Researcher: The target is spore germination protein B3 from Pelotomaculum propionicicum, and the binder is a nanobody.

Target sequence: MSIDITRSSTEVEPQYDGDSVWFNVNIDLEGDLLEQQSAENILEREVRKAIEEKIAGEVEEKVGIALEKAQREYGVDVFDFGVAFHQKYPGEWKELKGHWDEVFSNAEVNLTVEAHLRRSGLQGRRTAEK

Starting nanobody: QVQLQESGGGLVQPGGSLRLSCAASGSVSSITQSGWYRQAPGKQREQVATIRSGGGTNYADSVKGRFTISRDNAKNTVYLQMNSLKPEDTAVYYCNAFKPKGPGINIQSWGQGTQVTVSS

Here is the predicted structure of the unmutated complex.
Amino acid sequence: MSIDITRSSTEVEPQYDGDSVWFNVNIDLEGDLLEQQSAENILEREVRKAIEEKIAGEVEEKVGIALEKAQREYGVDVFDFGVAFHQKYPGEWKELKGHWDEVFSNAEVNLTVEAHLRRSGLQGRRTAEK
Amino acid sequence: QVQLQESGGGLVQPGGSLRLSCAASGSVSSITQSGWYRQAPGKQREQVATIRSGGGTNYADSVKGRFTISRDNAKNTVYLQMNSLKPEDTAVYYCNAFKPKGPGINIQSWGQGTQVTVSS
Repeated sequence: MSIDITRSSTEVEPQYDGDSVWFNVNIDLEGDLLEQQSAENILEREVRKAIEEKIAGEVEEKVGIALEKAQREYGVDVFDFGVAFHQKYPGEWKELKGHWDEVFSNAEVNLTVEAHLRRSGLQGRRTAEK
Repeated sequence: QVQLQESGGGLVQPGGSLRLSCAASGSVSSITQSGWYRQAPGKQREQVATIRSGGGTNYADSVKGRFTISRDNAKNTVYLQMNSLKPEDTAVYYCNAFKPKGPGINIQSWGQGTQVTVSS
């Protein structure tokens, strides 16, 4: 089955309770189904949902591996979560920025990945997008 | 794995109240956060309320003062008390829960959703 991911967005929502920092990371994927071998079955709501869940699960696994490497192996905020934290908590950032990589490396991450698939042609003709 | 089952939805008049329940089963001792989300037809899913295992809560601005999230650890059930309901609260309400997948990384499980309809 061929999938063309046409749009991806990531939101990073920092949280701070005065003691702990954590992040809610939401990834939304949009794509088109390009494979024709199971067109009738792919039109069914349950089959499309299962494919969406499989794609979301694969991206979740890959993002989880990348997060674990950044937090545990490198110890560096390579994803710039600090930018989102600074925007939401500018006062608290002044106290944490001096050791931000340590804060990032110890933070919990709540990861959410969703995928939404469309049949080719249902949404009109696609043009190149990021 | 964690399985989640919502209940308590229904039809209610404006100004009325409902209490949603989300019963969790499976590996429930590892849950680090639970929450309620909603999705109206043609709209994106939005967060309504969350509760962490330590008790901290968070609410969307649109529901503050009207909705209350709570947890009964003995029953492994999370509740959403919805008061002063408005037509714009009409949606399918989903619960979710986060549990560890790896060190410091939590992933979510979702329930199937329960319909809430507020109309005269």

Where is the site?

Modeller: It spans target strands carrying W22 and V109 to T112, the helix from E60 to R72, and neighbouring residues. All structures and changes in binding here come from computation, not measurement. Numbering is sequential along each chain rather than following an antibody scheme.

Researcher: In CDR3, binder N106 hydrogen-bonds to target E108 and N110, and pairs its backbone with V109 and L111. What does N106L do?

Modeller: It is predicted to be deleterious. No reliable pose emerges, but leucine cannot form side-chain hydrogen bonds, which may explain the loss.

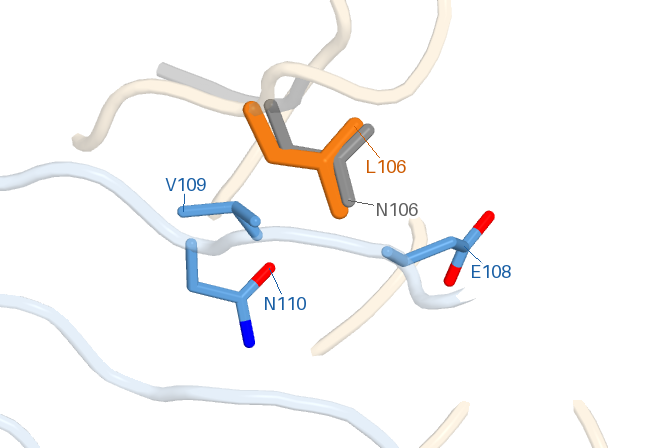
N106L, with the old side chain gray, the new one orange, and target E108, V109 and N110 blue. These views use one predicted model apiece and draw its polar contacts as dashes; some don't hold up in repeat predictions, and the text doesn't count them.

Researcher: Binder R52, in CDR2, rests against target W22. What about R52F?

Modeller: The prediction is strongly deleterious, and the nanobody's placement is uncertain. An aromatic ring apparently cannot replace the flexible, charged arginine.

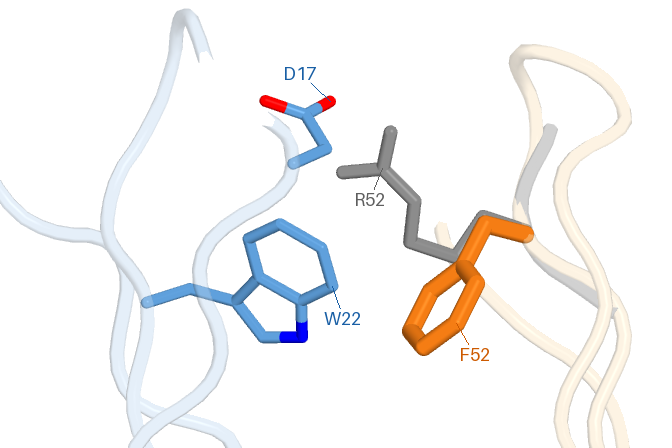
R52F overlaid on the earlier design's pose, with target D17 and W22.

Researcher: And P103R, where the CDR3 proline's backbone hydrogen-bonds to target R72?

Modeller: That is predicted to be deleterious. The new contacts are unresolved, though a positive charge near target R72 could be repelled.

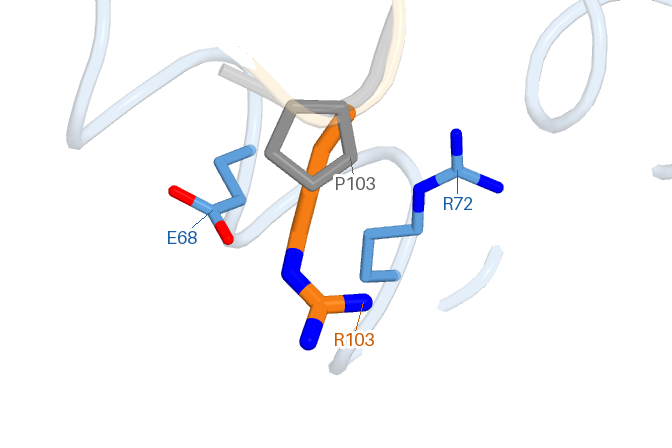
P103R beside target E68 and R72.

Researcher: F98Y adds a hydroxyl to a CDR3 ring that lies against target N110. How does it fare?

Modeller: It is predicted to be deleterious, so the starting sequence remains the working design. Without a dependable pose, the cause is unclear.

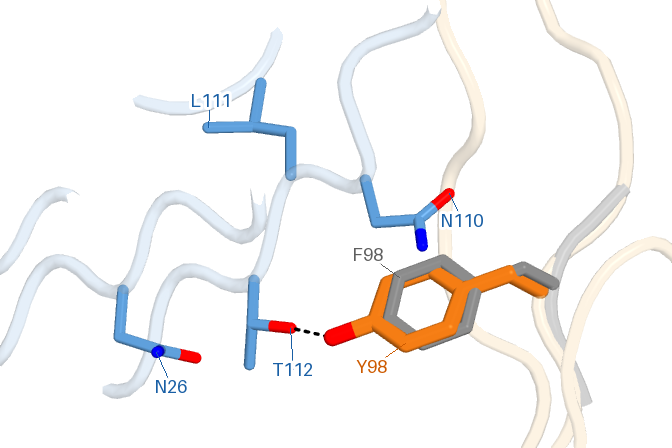
F98Y with target N26, N110, L111 and T112.

Researcher: Binder G56, in CDR2, has no consistent target contact. What happens with G56T?

Modeller: This substitution is predicted to be beneficial and enters the working design. Threonine touches and hydrogen-bonds to target D17, while binder R52 gains a salt bridge to target E108. A short hydroxyl donor seems to suit the acidic loop residue.

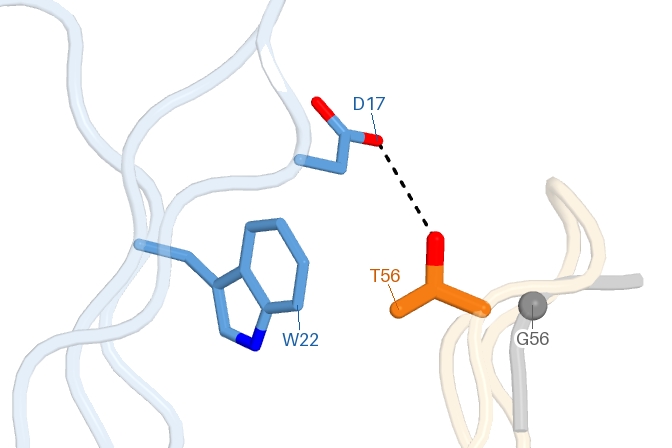
G56T with target D17 and W22.

Researcher: Suppose T56R then replaces that hydrogen-bonding partner of target D17?

Modeller: The predicted effect is deleterious, so threonine stays. Arginine contacts D17 and forms a salt bridge, but binder N58 loses a hydrogen bond to target Q15. Fitting the longer side chain may disturb its neighbours.

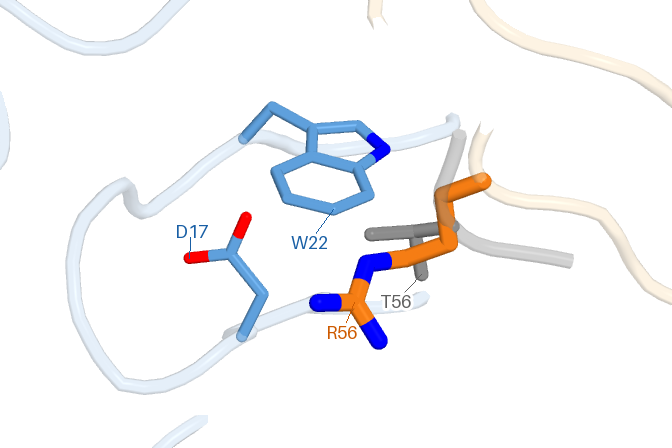
T56R with target D17 and W22.

Researcher: In CDR3, G104 pairs its backbone with target V109. What about G104L?

Modeller: Predicted to be beneficial, it is carried forward. Leucine keeps the pairing and nestles against target Q71, N106, A107 and E108, while binder P103 settles against target R72. It probably fills space that glycine leaves empty.

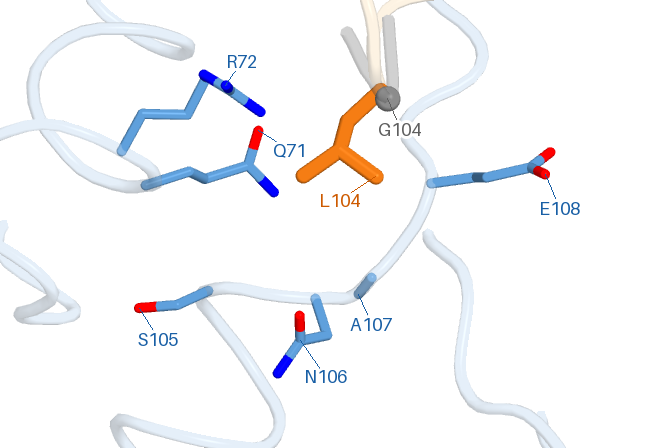
G104L among target Q71, R72 and S105 to E108.

Researcher: What if R52N shortens the binder side chain lying on target W22?

Modeller: That is predicted to be strongly deleterious. Asparagine makes no lasting target contact, suggesting that arginine's reach matters, perhaps along with its charge's attraction to the tryptophan ring.

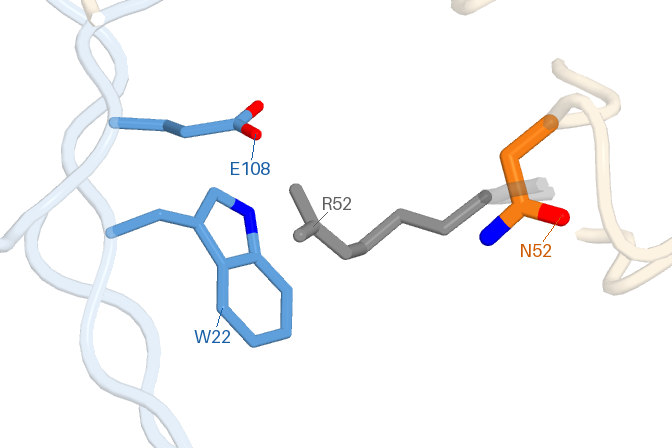
R52N with target W22 and E108.

Researcher: Binder K101, in CDR3, forms a salt bridge with target E61. How does K101R compare?

Modeller: It is predicted to be deleterious. Arginine bridges to both target E61 and E68 and touches G64, so the contacts do not explain the result.

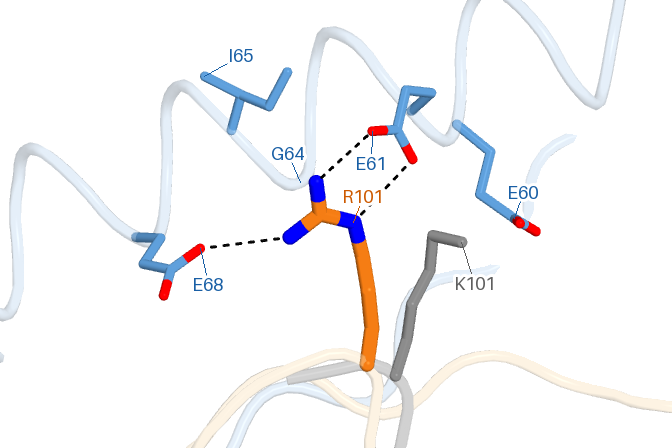
K101R with target E60, E61, G64, I65 and E68.

Researcher: L104P replaces the binder leucine touching target Q71, N106, A107 and E108. What follows?

Modeller: A strongly deleterious effect is predicted. Proline retains target Q71, A107 and the V109 backbone bond but loses target N106 and E108, and binder P103 no longer rests on target R72. The compact, rigid ring probably covers this patch poorly.

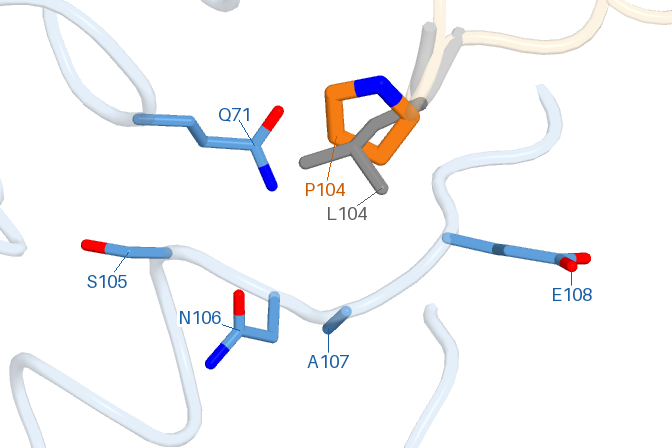
L104P with target Q71 and S105 to E108.

Researcher: Binder I105, in CDR3, sits against target L67, V109 and L111. And I105S?

Modeller: This variant is predicted to be deleterious. Serine only grazes V109, although binder P103 gains contact with target E68. A small polar group likely leaves the hydrophobic patch between helix and strand underfilled.

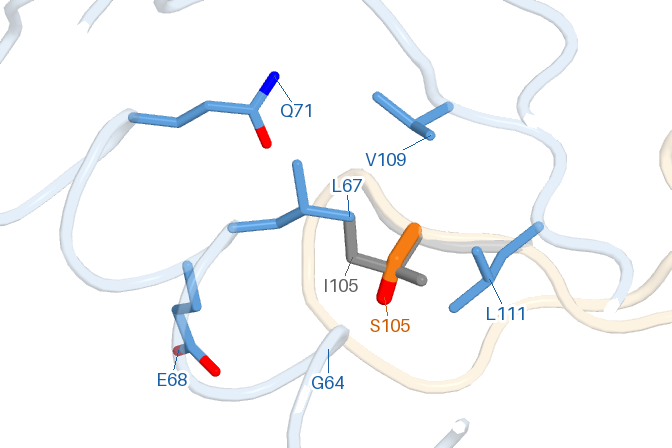
I105S with target residues including L67, V109 and L111.

Researcher: In CDR3, G102 just brushes target E68. What does G102L do?

Modeller: It is predicted to be beneficial and joins the working design. Leucine lies along target G64, I65 and E68, and binder P103 also meets E68. Covering the helix seems to outweigh losing the salt bridge between binder K101 and target E61.

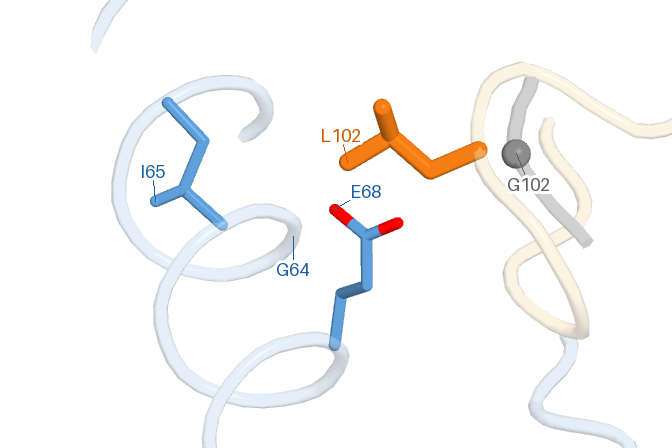
G102L with target G64, I65 and E68.

Researcher: How about L104R, putting a charge where the binder's leucine meets target Q71 and N106 to E108?

Modeller: The prediction is neutral, and leucine stays. Arginine preserves those contacts and the backbone pairing, adding hydrogen bonds to target N106 and the S105 backbone. Binder I105 gains contact with target E68, while binder N106 loses its packing against target N110. Arginine's long carbon stem may do leucine's job.

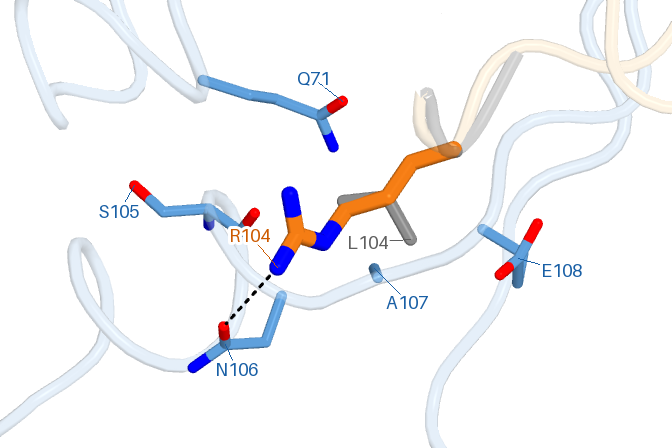
L104R with target Q71 and S105 to E108.

Researcher: Binder R52 now touches target W22 and forms a salt bridge with E108. What about R52Y?

Modeller: It is predicted to be strongly deleterious, with no trustworthy pose. Like phenylalanine and asparagine, tyrosine lacks the positive charge that plausibly suits both partners.

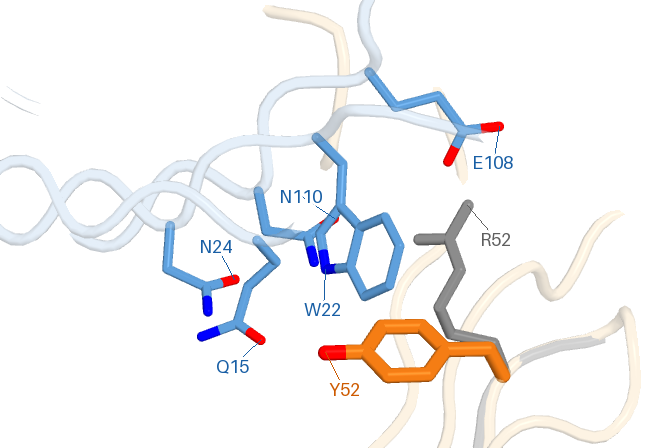
R52Y overlaid on the earlier design's pose, with target Q15, W22, N24, E108 and N110.

Researcher: And N106W, at the binder asparagine that hydrogen-bonds along target E108 to L111?

Modeller: Tryptophan is predicted to be strongly deleterious. Its contacts cannot be assigned, but it may be too bulky to preserve that network.

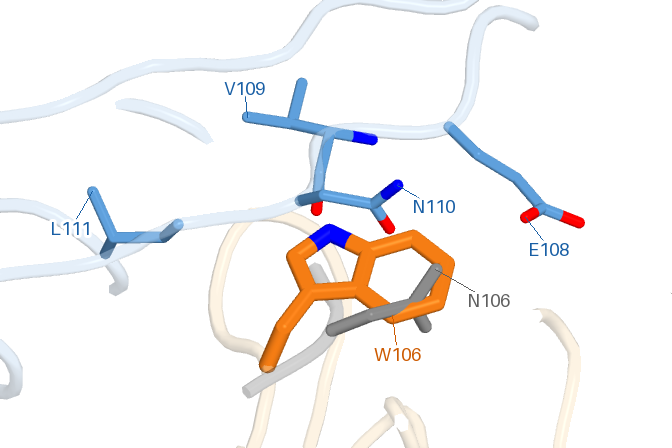
N106W overlaid on the earlier design's pose, with target E108 to L111.

Researcher: With that same network in place, how does binder N106L fare in the current working design?

Modeller: Here it is predicted to be strongly deleterious, again without a settled pose. The contacts gained elsewhere apparently cannot compensate for the missing amide.

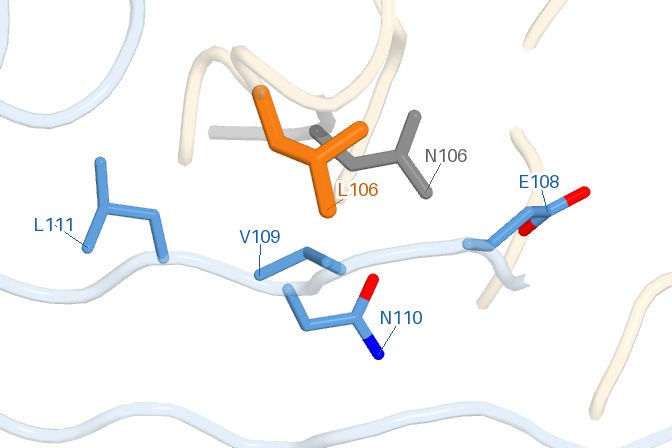
N106L overlaid on the earlier design's pose, with target E108 to L111.

Researcher: That binder asparagine also leans on target N110. What does N106F give?

Modeller: A strongly deleterious prediction, with the binding geometry uncertain. All three replacements are larger and more hydrophobic, suggesting that this position needs a compact polar group.

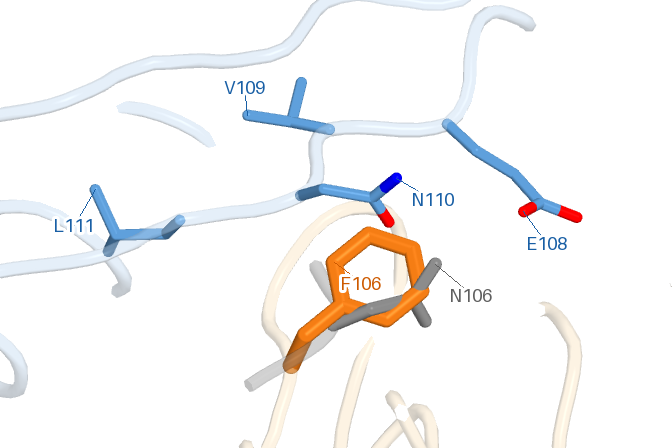
N106F overlaid on the earlier design's pose, with target E108 to L111.

Researcher: Binder Q108, in CDR3, lies against target T112. What happens with Q108A?

Modeller: It is predicted to be beneficial and is kept. Alanine only skims target L111, but binder I107 now contacts L111, and binder N58 hydrogen-bonds to target Q15. Trimming the side chain may let other residues seat better.

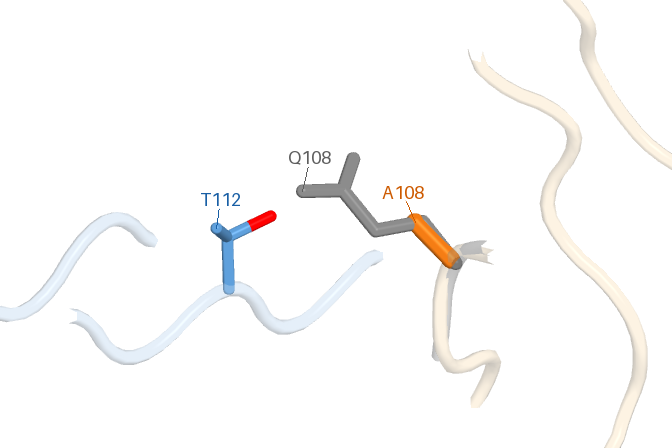
Q108A beside target T112.

Researcher: Which design comes out best overall?

Modeller: The one carrying G56T, G102L, G104L and Q108A. It is predicted to be far better than the start, with a confidently modelled interface.

Its sequence: QVQLQESGGGLVQPGGSLRLSCAASGSVSSITQSGWYRQAPGKQREQVATIRSGGTTNYADSVKGRFTISRDNAKNTVYLQMNSLKPEDTAVYYCNAFKPKLPLINIASWGQGTQVTVSS

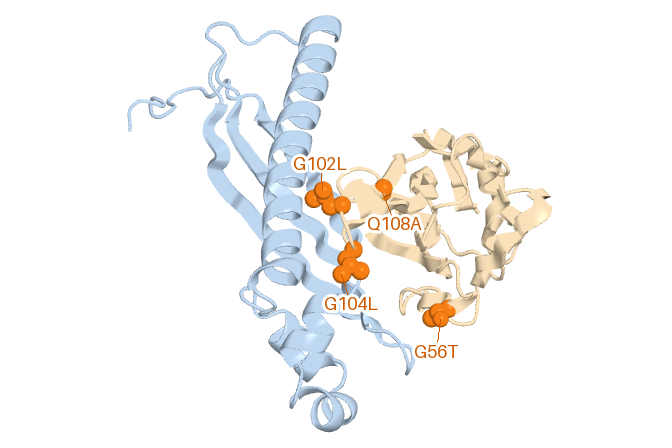
The whole final complex, with the target pale blue, the binder pale orange, and side chains that differ from the start as orange spheres.

Researcher: What does this target want from a binder?

Modeller: The predictions favor a CDR3 backbone paired with target V109 and L111, with binder N106 supplying a small amide for target E108 and N110. Nearby, they favor hydrophobic coverage: binder L102 on the helix, I105 between helix and strand, and leucine or arginine at 104. Alanine is preferred to glutamine at binder 108. In CDR2, they favor the long, positive R52 against target W22 and E108, and the short, polar T56 beside target D17.

On the binder, they disfavor larger hydrophobic groups at 106, aromatics or asparagine at 52, proline at 104, serine at 105 and tyrosine at 98. Arginine at 56, 101 or 103 also fares worse, even where it adds a salt bridge to this acidic site.